Nanobody substitutions against an Oligoflexus nucleotidyltransferase family protein

The target is a nucleotidyltransferase family protein from Oligoflexus, possibly a single domain of it, and the binder is a nanobody.

Target sequence: MAIKISFDAQQLQEFCEEQKVKRLALFGSVLRDDFSPNSDIDVLVEFEEGQTPSLLWWPDMLERLSKIFGGRKVDLVTLKSLNPRLKPIVLAEAVNQYVQKR

Starting nanobody: QVQLVESGGGLVQAGGSLRLSCAASGRTSLLYPMGWFRQAPGKEREFVAAINLLDGSTYYADSVKGRFTISRDNAKNTVYLQMNSLKPEDTAVYYCAASLNWFDDNSHEALYSYWGQGTQVTVSS

This is the structural model for those sequences.
């Protein structure tokens, strides 16, 4: 159903275009009634083929996403790096916030 | 929403042993690697060991290989570092770390999003 936070969709779109994100989705507590002011934001991303940023840029991406989501800590995972045991569960519940227009 | 708490640090003579523990609490089901870093006074924090919580694969820095063993107890959400044949150069604050992501190089501290407060290990000569 609906996500439990507000954020600037234009800033998210700009981030995704800059980082060559193919798809960005939210999952976890942000979709549920137990979401709280202290909850982390669980974010799933899929990058364009060959465009996955290096680990050196990972902290910068987390900080930028945190600012977009109201200063909350962001737990960022990719489909490639996600624990495969959890992948079907995450994919079933995730709600797209950005999908690349192609 | 993950907390990591280290324990088991202390003072030990060279050649001795210690076992560190790291208990994870909160939302632990997404954790993928867990590991240990250490920081000696005046030095950068350095990788010690990591374990893949899914398949149990282990990885060690060259300086500890053969002396340290990382292991897990998934039922307790706890990771252990067995440190044998300790040397004065092993003296450091040891930090437990965890991540949601598995990459080719899991020894880089930038990968890890969750950190404990550290436990002091002191090895006397």

The target's site includes a helical patch (Leu55, Trp58, Pro59, Leu62), a stretch from Ser81 to Leu86 with Phe27 and Val77 nearby, and the charged residues Asp40, Asp42, Lys73 and Asp75. The nanobody meets it mainly through its three binding loops, CDR1, CDR2 and CDR3. Residues are numbered sequentially along each chain rather than by an antibody scheme.

Every structure and binding outcome here comes from computation, not experiment. Each mutant is made from the best design so far and compared with it, and every substitution is in the binder.

With Ala110→Tyr installed in CDR3, the nanobody is predicted to be a superior binder. Alanine touches only the target's Pro59, whereas tyrosine reaches Trp58 as well. An aromatic ring suits these cyclic side chains, and the extra packing probably outweighs small losses elsewhere, including a hydrogen bond from binder Gln1 to target Asp40. Tyr110 is carried forward.

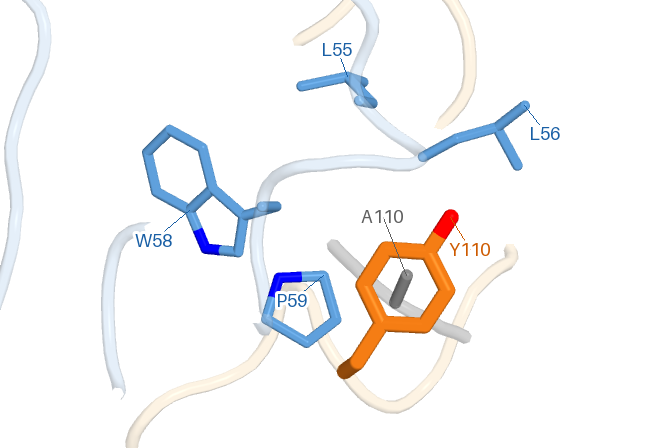
Ala110→Tyr beside target Leu55, Trp58 and Pro59, with the old side chain gray, the new one orange and target residues blue. In every panel, a dashed line is a polar contact in that particular model; the text counts only contacts that most of the models share.

The modelled grip of the Leu100→Tyr, Trp102→Ser mutant on the target tightens. In CDR3, Leu100 rests only against target Val77. Tyrosine adds packing with Phe27, Asp75, Leu82 and Leu86, a hydrogen bond to Asp42 and a backbone bond to Asn83, as befits a greasy ring with a polar tip. Ser102 keeps tryptophan's backbone bond to target Ser81, and binder Leu30 and Leu31 gain backbone bonds to Asn83. This comparison cannot divide the credit, and both substitutions are kept.

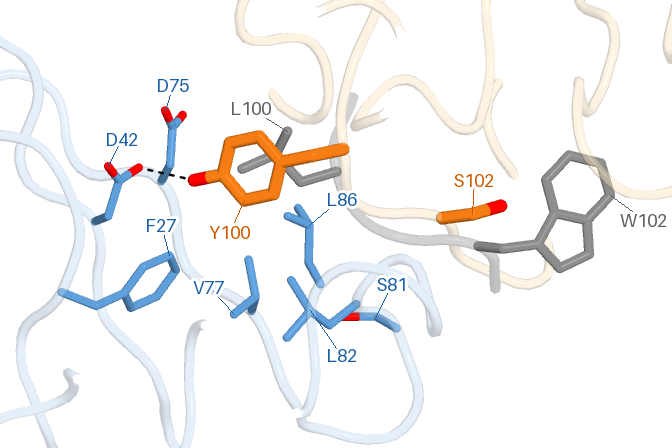
Leu100→Tyr and Trp102→Ser with target Phe27, Asp42, Val77, Ser81, Leu82 and Leu86.

Predicted affinity following the reversal Ser102→Trp turns out much lower. Either residue bonds to target Ser81 through the backbone, but with tryptophan, binder Leu30 and Leu31 lose their bonds to Asn83. Serine therefore matters in its own right alongside Tyr100, perhaps because a small side chain lets CDR1 settle against the target. Ser102 stays.

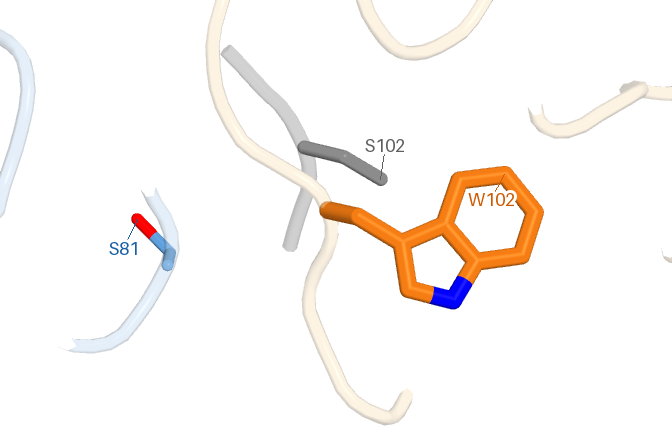
Ser102→Trp beside target Ser81.

As far as predicted binding goes, pairing Leu54→Val in CDR2 with Ser113→Gly in CDR3 is strongly detrimental. Leucine lies against target Pro84 and Arg85, while the shorter valine only grazes Asn83 and Arg85. Glycine lacks the hydroxyl that serine offers, and the hydrogen bond to target Asp75 disappears. Binder Tyr100 also loses Asp42 and Leu82. Either shortening could be responsible, and neither is kept.

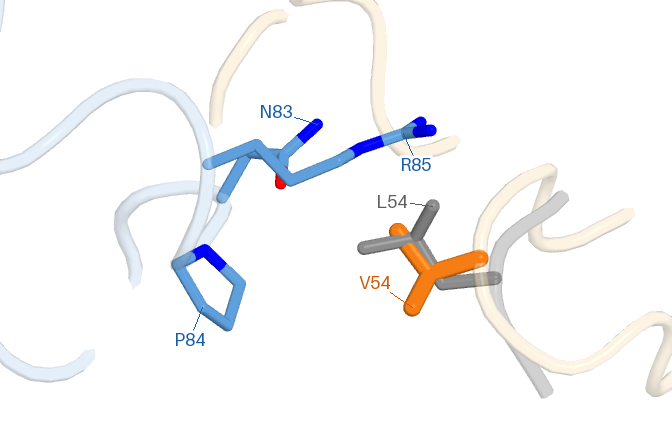
Leu54→Val near target Asn83, Pro84 and Arg85.

The computed verdict on Ser29→Gly, in CDR1, is detrimental. Serine only brushes target Asn83 and Arg85, and glycine brushes Arg85 alone, so little direct contact is at stake. However, binder Leu31 loses its backbone bond to Asn83, suggesting that glycine's flexibility unsettles the loop. Serine is retained.

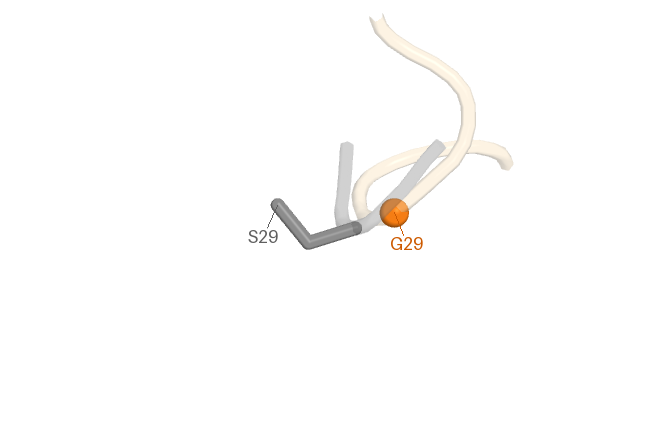
Ser29→Gly, with no target residue close enough to be drawn.

With Asp105→Ser and Leu111→Tyr installed in CDR3, the nanobody is predicted to be a far inferior binder. Beforehand, Leu111 nestles against target Leu55, which Asp105 scarcely reaches. The mutant cannot be placed reliably on the target, so its contacts are unknown. Tyrosine may be too bulky for that leucine pairing, or the aspartate may support the loop. Both substitutions are discarded.

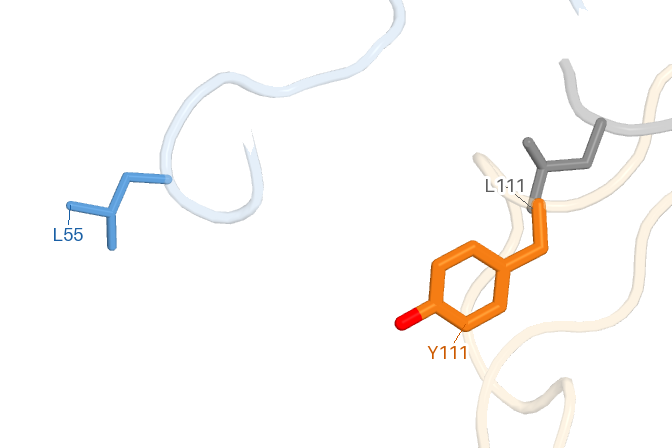
Leu111→Tyr beside target Leu55.

The modelled grip of the Leu54→Trp mutant loosens greatly. Tryptophan keeps leucine's contact with target Arg85 but exchanges Pro84 for Asn83, and binder Leu30 and Leu31 lose their backbone bonds to Asn83. The large ring plausibly displaces CDR1. A salt bridge gained between binder Arg27 and target Asp42 does not compensate, and Leu54 stays.

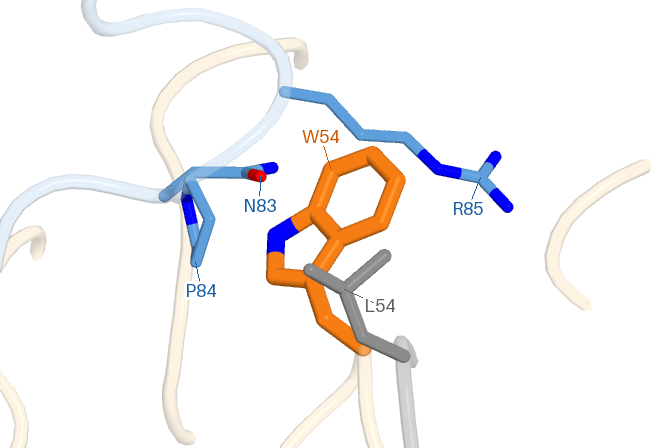
Leu54→Trp with target Asn83, Pro84 and Arg85.

Predicted affinity following Asn101→Tyr and Ser113→Arg, both in CDR3, turns out higher. Tyr101 preserves asparagine's packing on target Val77 and Ser81, trades a hydrogen bond to Ser81 for one to Asp75, and also lies against Asp75. Where Ser113 bonds only to Asp75, arginine forms salt bridges with Asp40, Asp42 and Asp75, its broad, positively charged tip complementing the acidic cluster. A close approach between binder Arg27 and the similarly charged target Arg32 also disappears. The gain belongs to the pair, and this mutant becomes the best design so far.

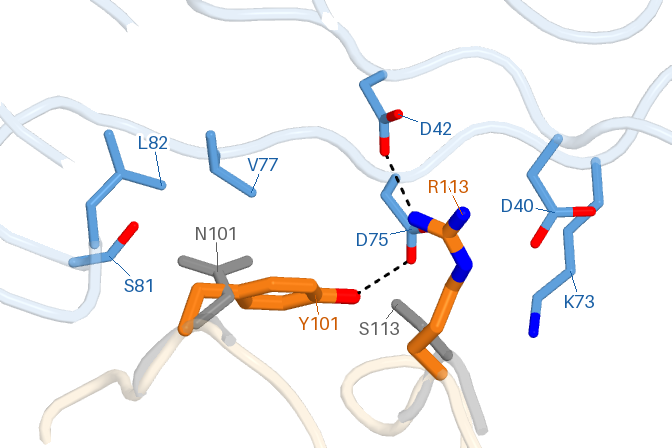
Asn101→Tyr and Ser113→Arg with target Asp40, Asp42, Asp75, Val77 and Ser81.

For predicted binding, combining Tyr100→Asn with Tyr110→Ile is strongly detrimental. In the best design so far, Tyr100 lies among target Phe27, Val77, Leu82 and Leu86, while Tyr110 covers Trp58, Pro59 and Leu62 and hydrogen bonds to the backbone of Leu55. No dependable arrangement emerges for the mutant. Removing both rings probably sacrifices too much packing, and the tyrosines remain.

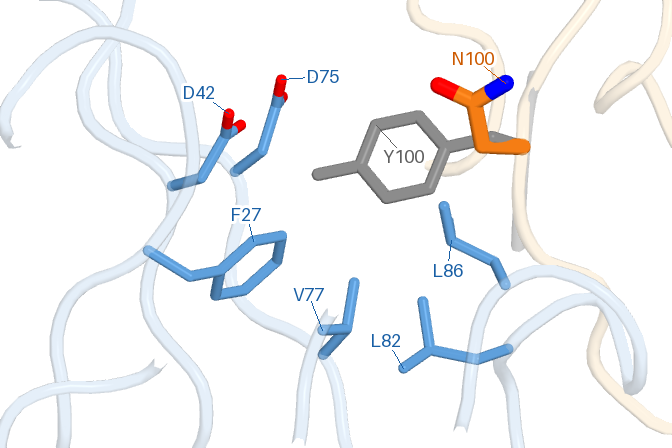
Tyr100→Asn with target Phe27, Asp42, Val77, Leu82 and Leu86.

The computed verdict on the reversal Tyr110→Ala is strongly detrimental. Alanine makes only glancing contact with target Pro59 and Leu62, giving up Trp58 and the bond to the Leu55 backbone. Binder Leu111 also leaves Leu55, and Tyr100 leaves Val77. This single substitution supports keeping Tyr110, which seems to steady other parts of CDR3 as well as making its own contacts.

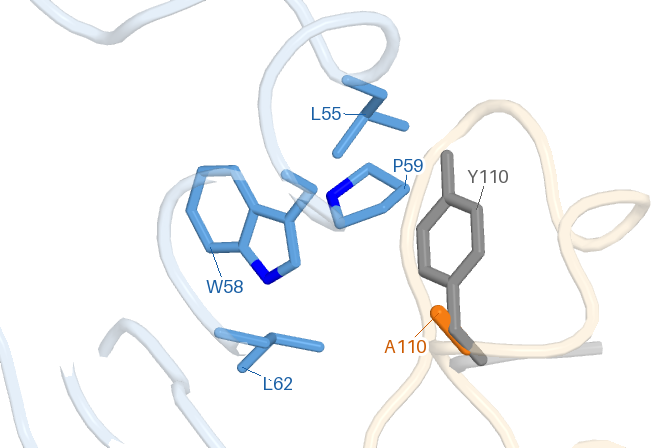
Tyr110→Ala with target Leu55, Trp58, Pro59 and Leu62.

With Leu54→Trp and the CDR3 substitution Tyr112→Gln installed, the nanobody is predicted to be a much poorer binder. Leu54 now rests on target Pro84, and Tyr112 hardly reaches Lys73. The modelled complex is too uncertain to show new contacts. Tryptophan at 54 was harmful alone in an earlier design and may suffice to explain this result, leaving the effect of glutamine unknown. Neither is adopted.

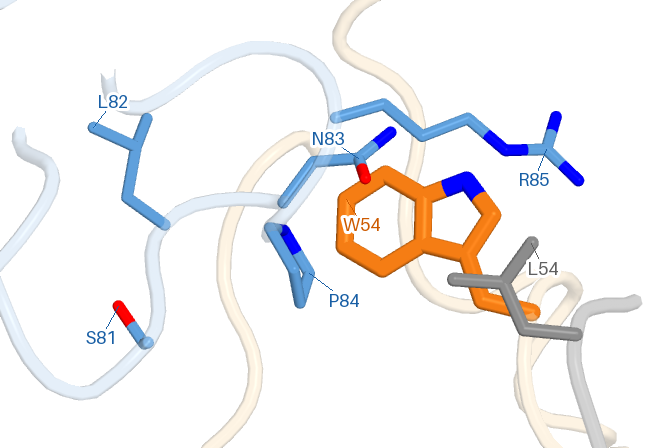
Leu54→Trp beside the target stretch from Ser81 to Arg85.

The modelled grip of the Leu54→Pro, Tyr110→Leu mutant loosens sharply, and its position on the target is unresolved. Proline constrains the CDR2 backbone and may forfeit leucine's contact with target Pro84. Leucine at 110 is hydrophobic but has neither a flat ring for Trp58 and Pro59 nor a hydroxyl for the Leu55 backbone. Either could contribute, and both are dropped.

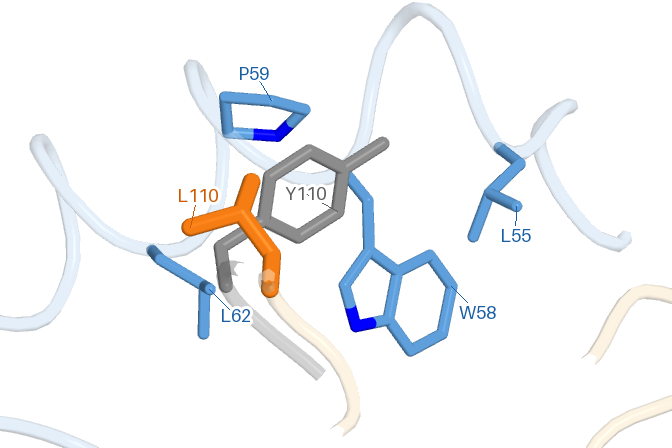
Tyr110→Leu with target Leu55, Trp58, Pro59 and Leu62.

Predicted affinity following Tyr100→Glu and Asp105→Glu turns out much lower. Glu100 retains the backbone bond to target Asn83 and contact with Leu86, but loses Phe27, Val77, Leu82 and the hydrogen bond to Asp42. A negative charge is a poor match for hydrophobic residues bordered by aspartates. Position 105 merely skims target Leu55 in either form, so position 100 is the likelier cause, though it is not isolated. The pair is set aside.

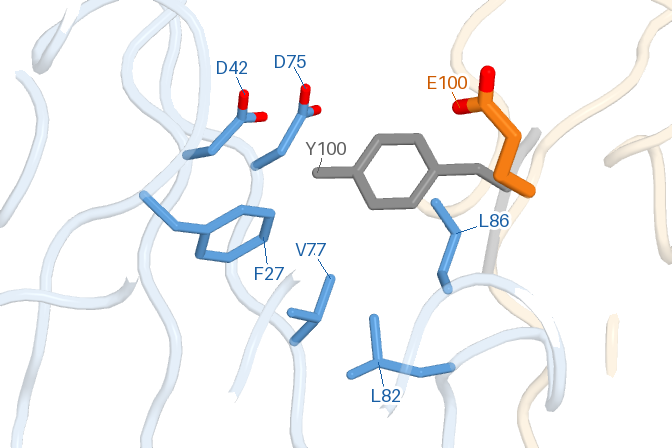
Tyr100→Glu with target Phe27, Asp42, Asp75, Val77, Leu82 and Leu86.

As far as predicted binding goes, Tyr32→Leu in CDR1 together with Arg113→His is strongly detrimental. Tyr32 ordinarily lies against target Leu82 and Asn83, and Arg113 engages the acidic cluster. The mutant yields no trustworthy complex. Histidine is shorter than arginine and mostly uncharged at neutral pH, so it probably cannot replace the salt bridges, although losing the tyrosine may also matter. Neither substitution is kept.

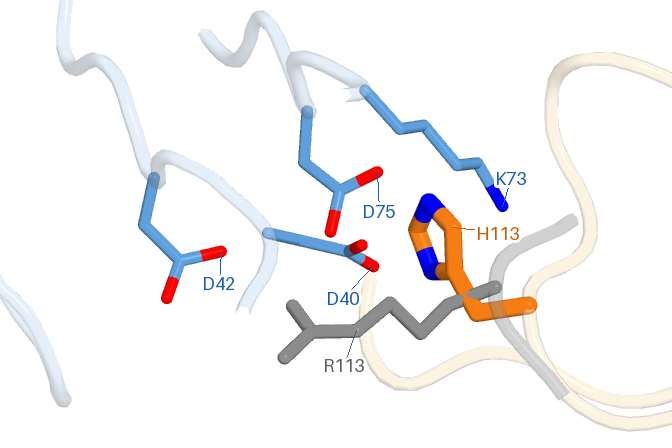
Arg113→His with target Asp40, Asp42, Lys73 and Asp75.

The computed verdict on Ser29→Leu is essentially inconsequential. In the best design so far, Ser29 hydrogen bonds through its backbone to target Asn83 and Arg85, and leucine does the same. Taken with the glycine mutant, this suggests that the backbone shape here matters more than the particular side chain. With no clear gain, serine stays.

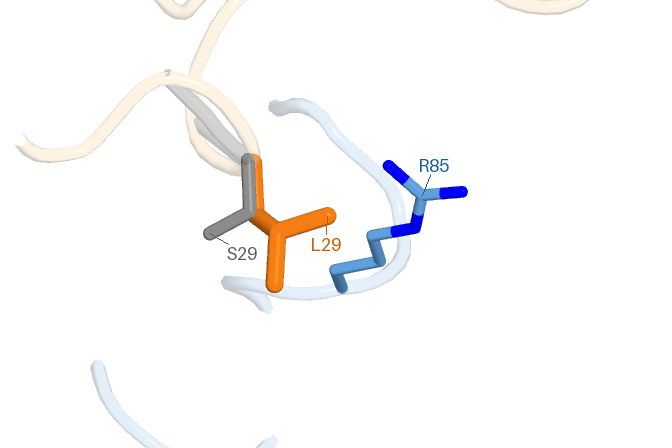
Ser29→Leu near target Arg85.

With Phe103→Trp installed in CDR3, the nanobody is predicted to be a far inferior binder. Tryptophan keeps phenylalanine's contacts with target Leu55, Trp58 and Ser81 and adds Val77. Yet binder Tyr100 loses Phe27 and its bond to Asp42, and Leu31 loses its bond to Asn83. The larger ring appears to gain local contact by shifting other parts of the binder out of place. Phe103 is retained.

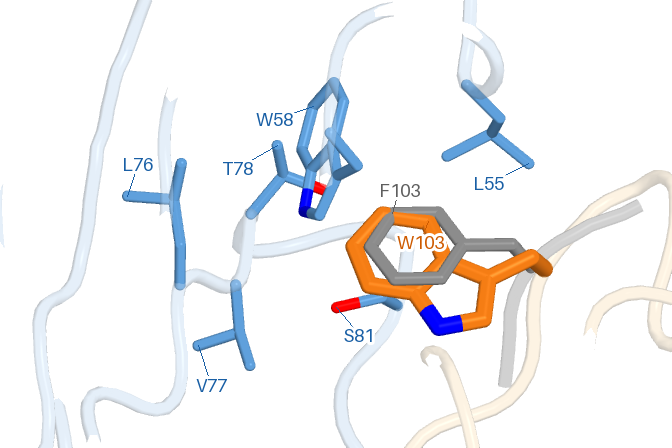
Phe103→Trp with target Leu55, Trp58, Val77 and Ser81.

The modelled grip of the Leu111→Val, Arg113→Lys mutant loosens greatly. Lysine preserves the salt bridges to target Asp40, Asp42 and Asp75, though its packing moves from Asp40 to Asp75. The shorter valine loses target Leu55 and finds no stable partner, and binder Tyr100 loses Val77. Lost hydrophobic contact is a plausible cause, but lysine may also be a poorer fit than arginine. Both are discarded.

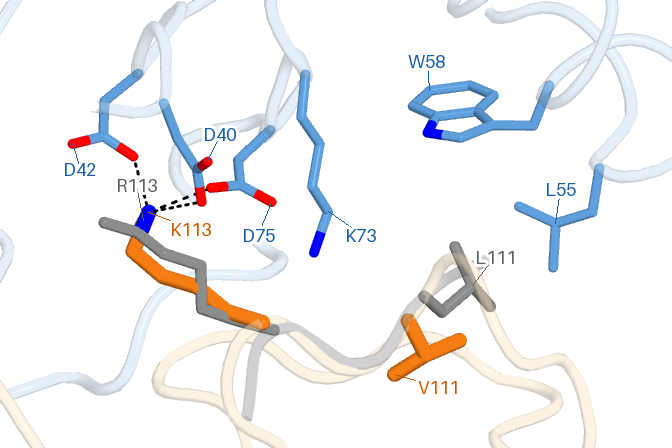
Leu111→Val and Arg113→Lys with target Leu55, Asp40, Asp42 and Asp75.

Predicted affinity following Tyr100→Arg and Tyr110→Leu turns out much lower, with no reliable placement from which to read contacts. Arginine might seem suited to target Asp42, but it would put a charge where tyrosine meets Phe27, Val77, Leu82 and Leu86. Leucine again removes the ring that covers target Trp58 and Pro59. Their effects cannot be separated, and neither is kept.

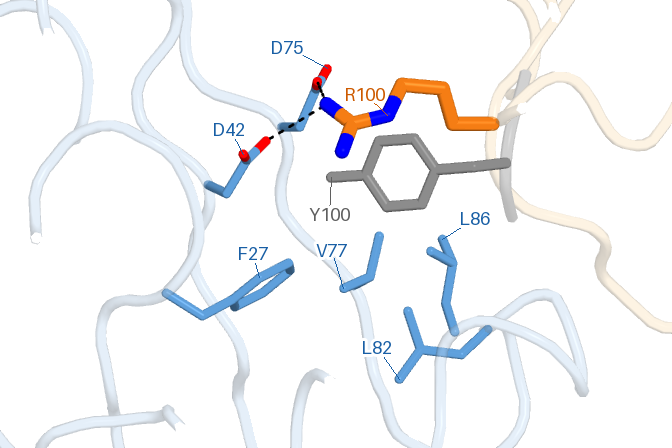
Tyr100→Arg with target Phe27, Asp42, Asp75, Val77, Leu82 and Leu86.

The best design overall carries Leu100→Tyr, Asn101→Tyr, Trp102→Ser, Ala110→Tyr and Ser113→Arg, all in CDR3. It is predicted to bind far better than the starting nanobody, and its interface is modelled with confidence.

Final nanobody: QVQLVESGGGLVQAGGSLRLSCAASGRTSLLYPMGWFRQAPGKEREFVAAINLLDGSTYYADSVKGRFTISRDNAKNTVYLQMNSLKPEDTAVYYCAASYYSFDDNSHEYLYRYWGQGTQVTVSS

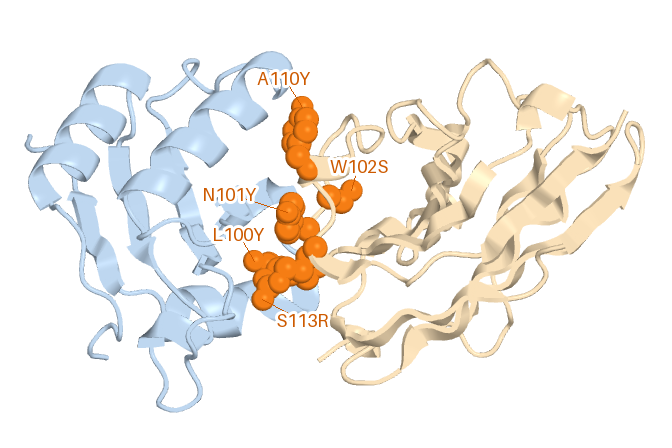
The whole final complex, with the target pale blue, the binder pale orange and side chains that differ from the start shown as orange spheres.

Against this target, the predictions favor aromatic packing combined with well-placed polar groups. On the target's helical patch, they favor binder Tyr110 over Trp58, Pro59 and Leu62, with Phe103 and Leu111 against Leu55. Around target Phe27, Val77, Leu82 and Leu86, they favor Tyr100, which also bonds to Asp42, with Tyr101 alongside reaching Asp75. The target's aspartate cluster is matched by a long, positive side chain, Arg113. Support is most direct for positions 102, 103 and 110, since 100, 101, 111 and 113 are changed only in pairs.

Along the target's Ser81 to Leu86 stretch, the predictions favor a small serine at binder position 102, leucine at 54 against Pro84, Tyr32 against Leu82, and a CDR1 backbone that keeps its bonds to Asn83. Position 29 accepts serine or leucine. They disfavor glycine at 29, tryptophan at 54, 102 or 103, and alanine at 110, as well as every tested pair that removes Tyr100, Tyr110, Leu111 or Arg113. Added bulk appears to help only where it leaves the binder's other contacts largely in place.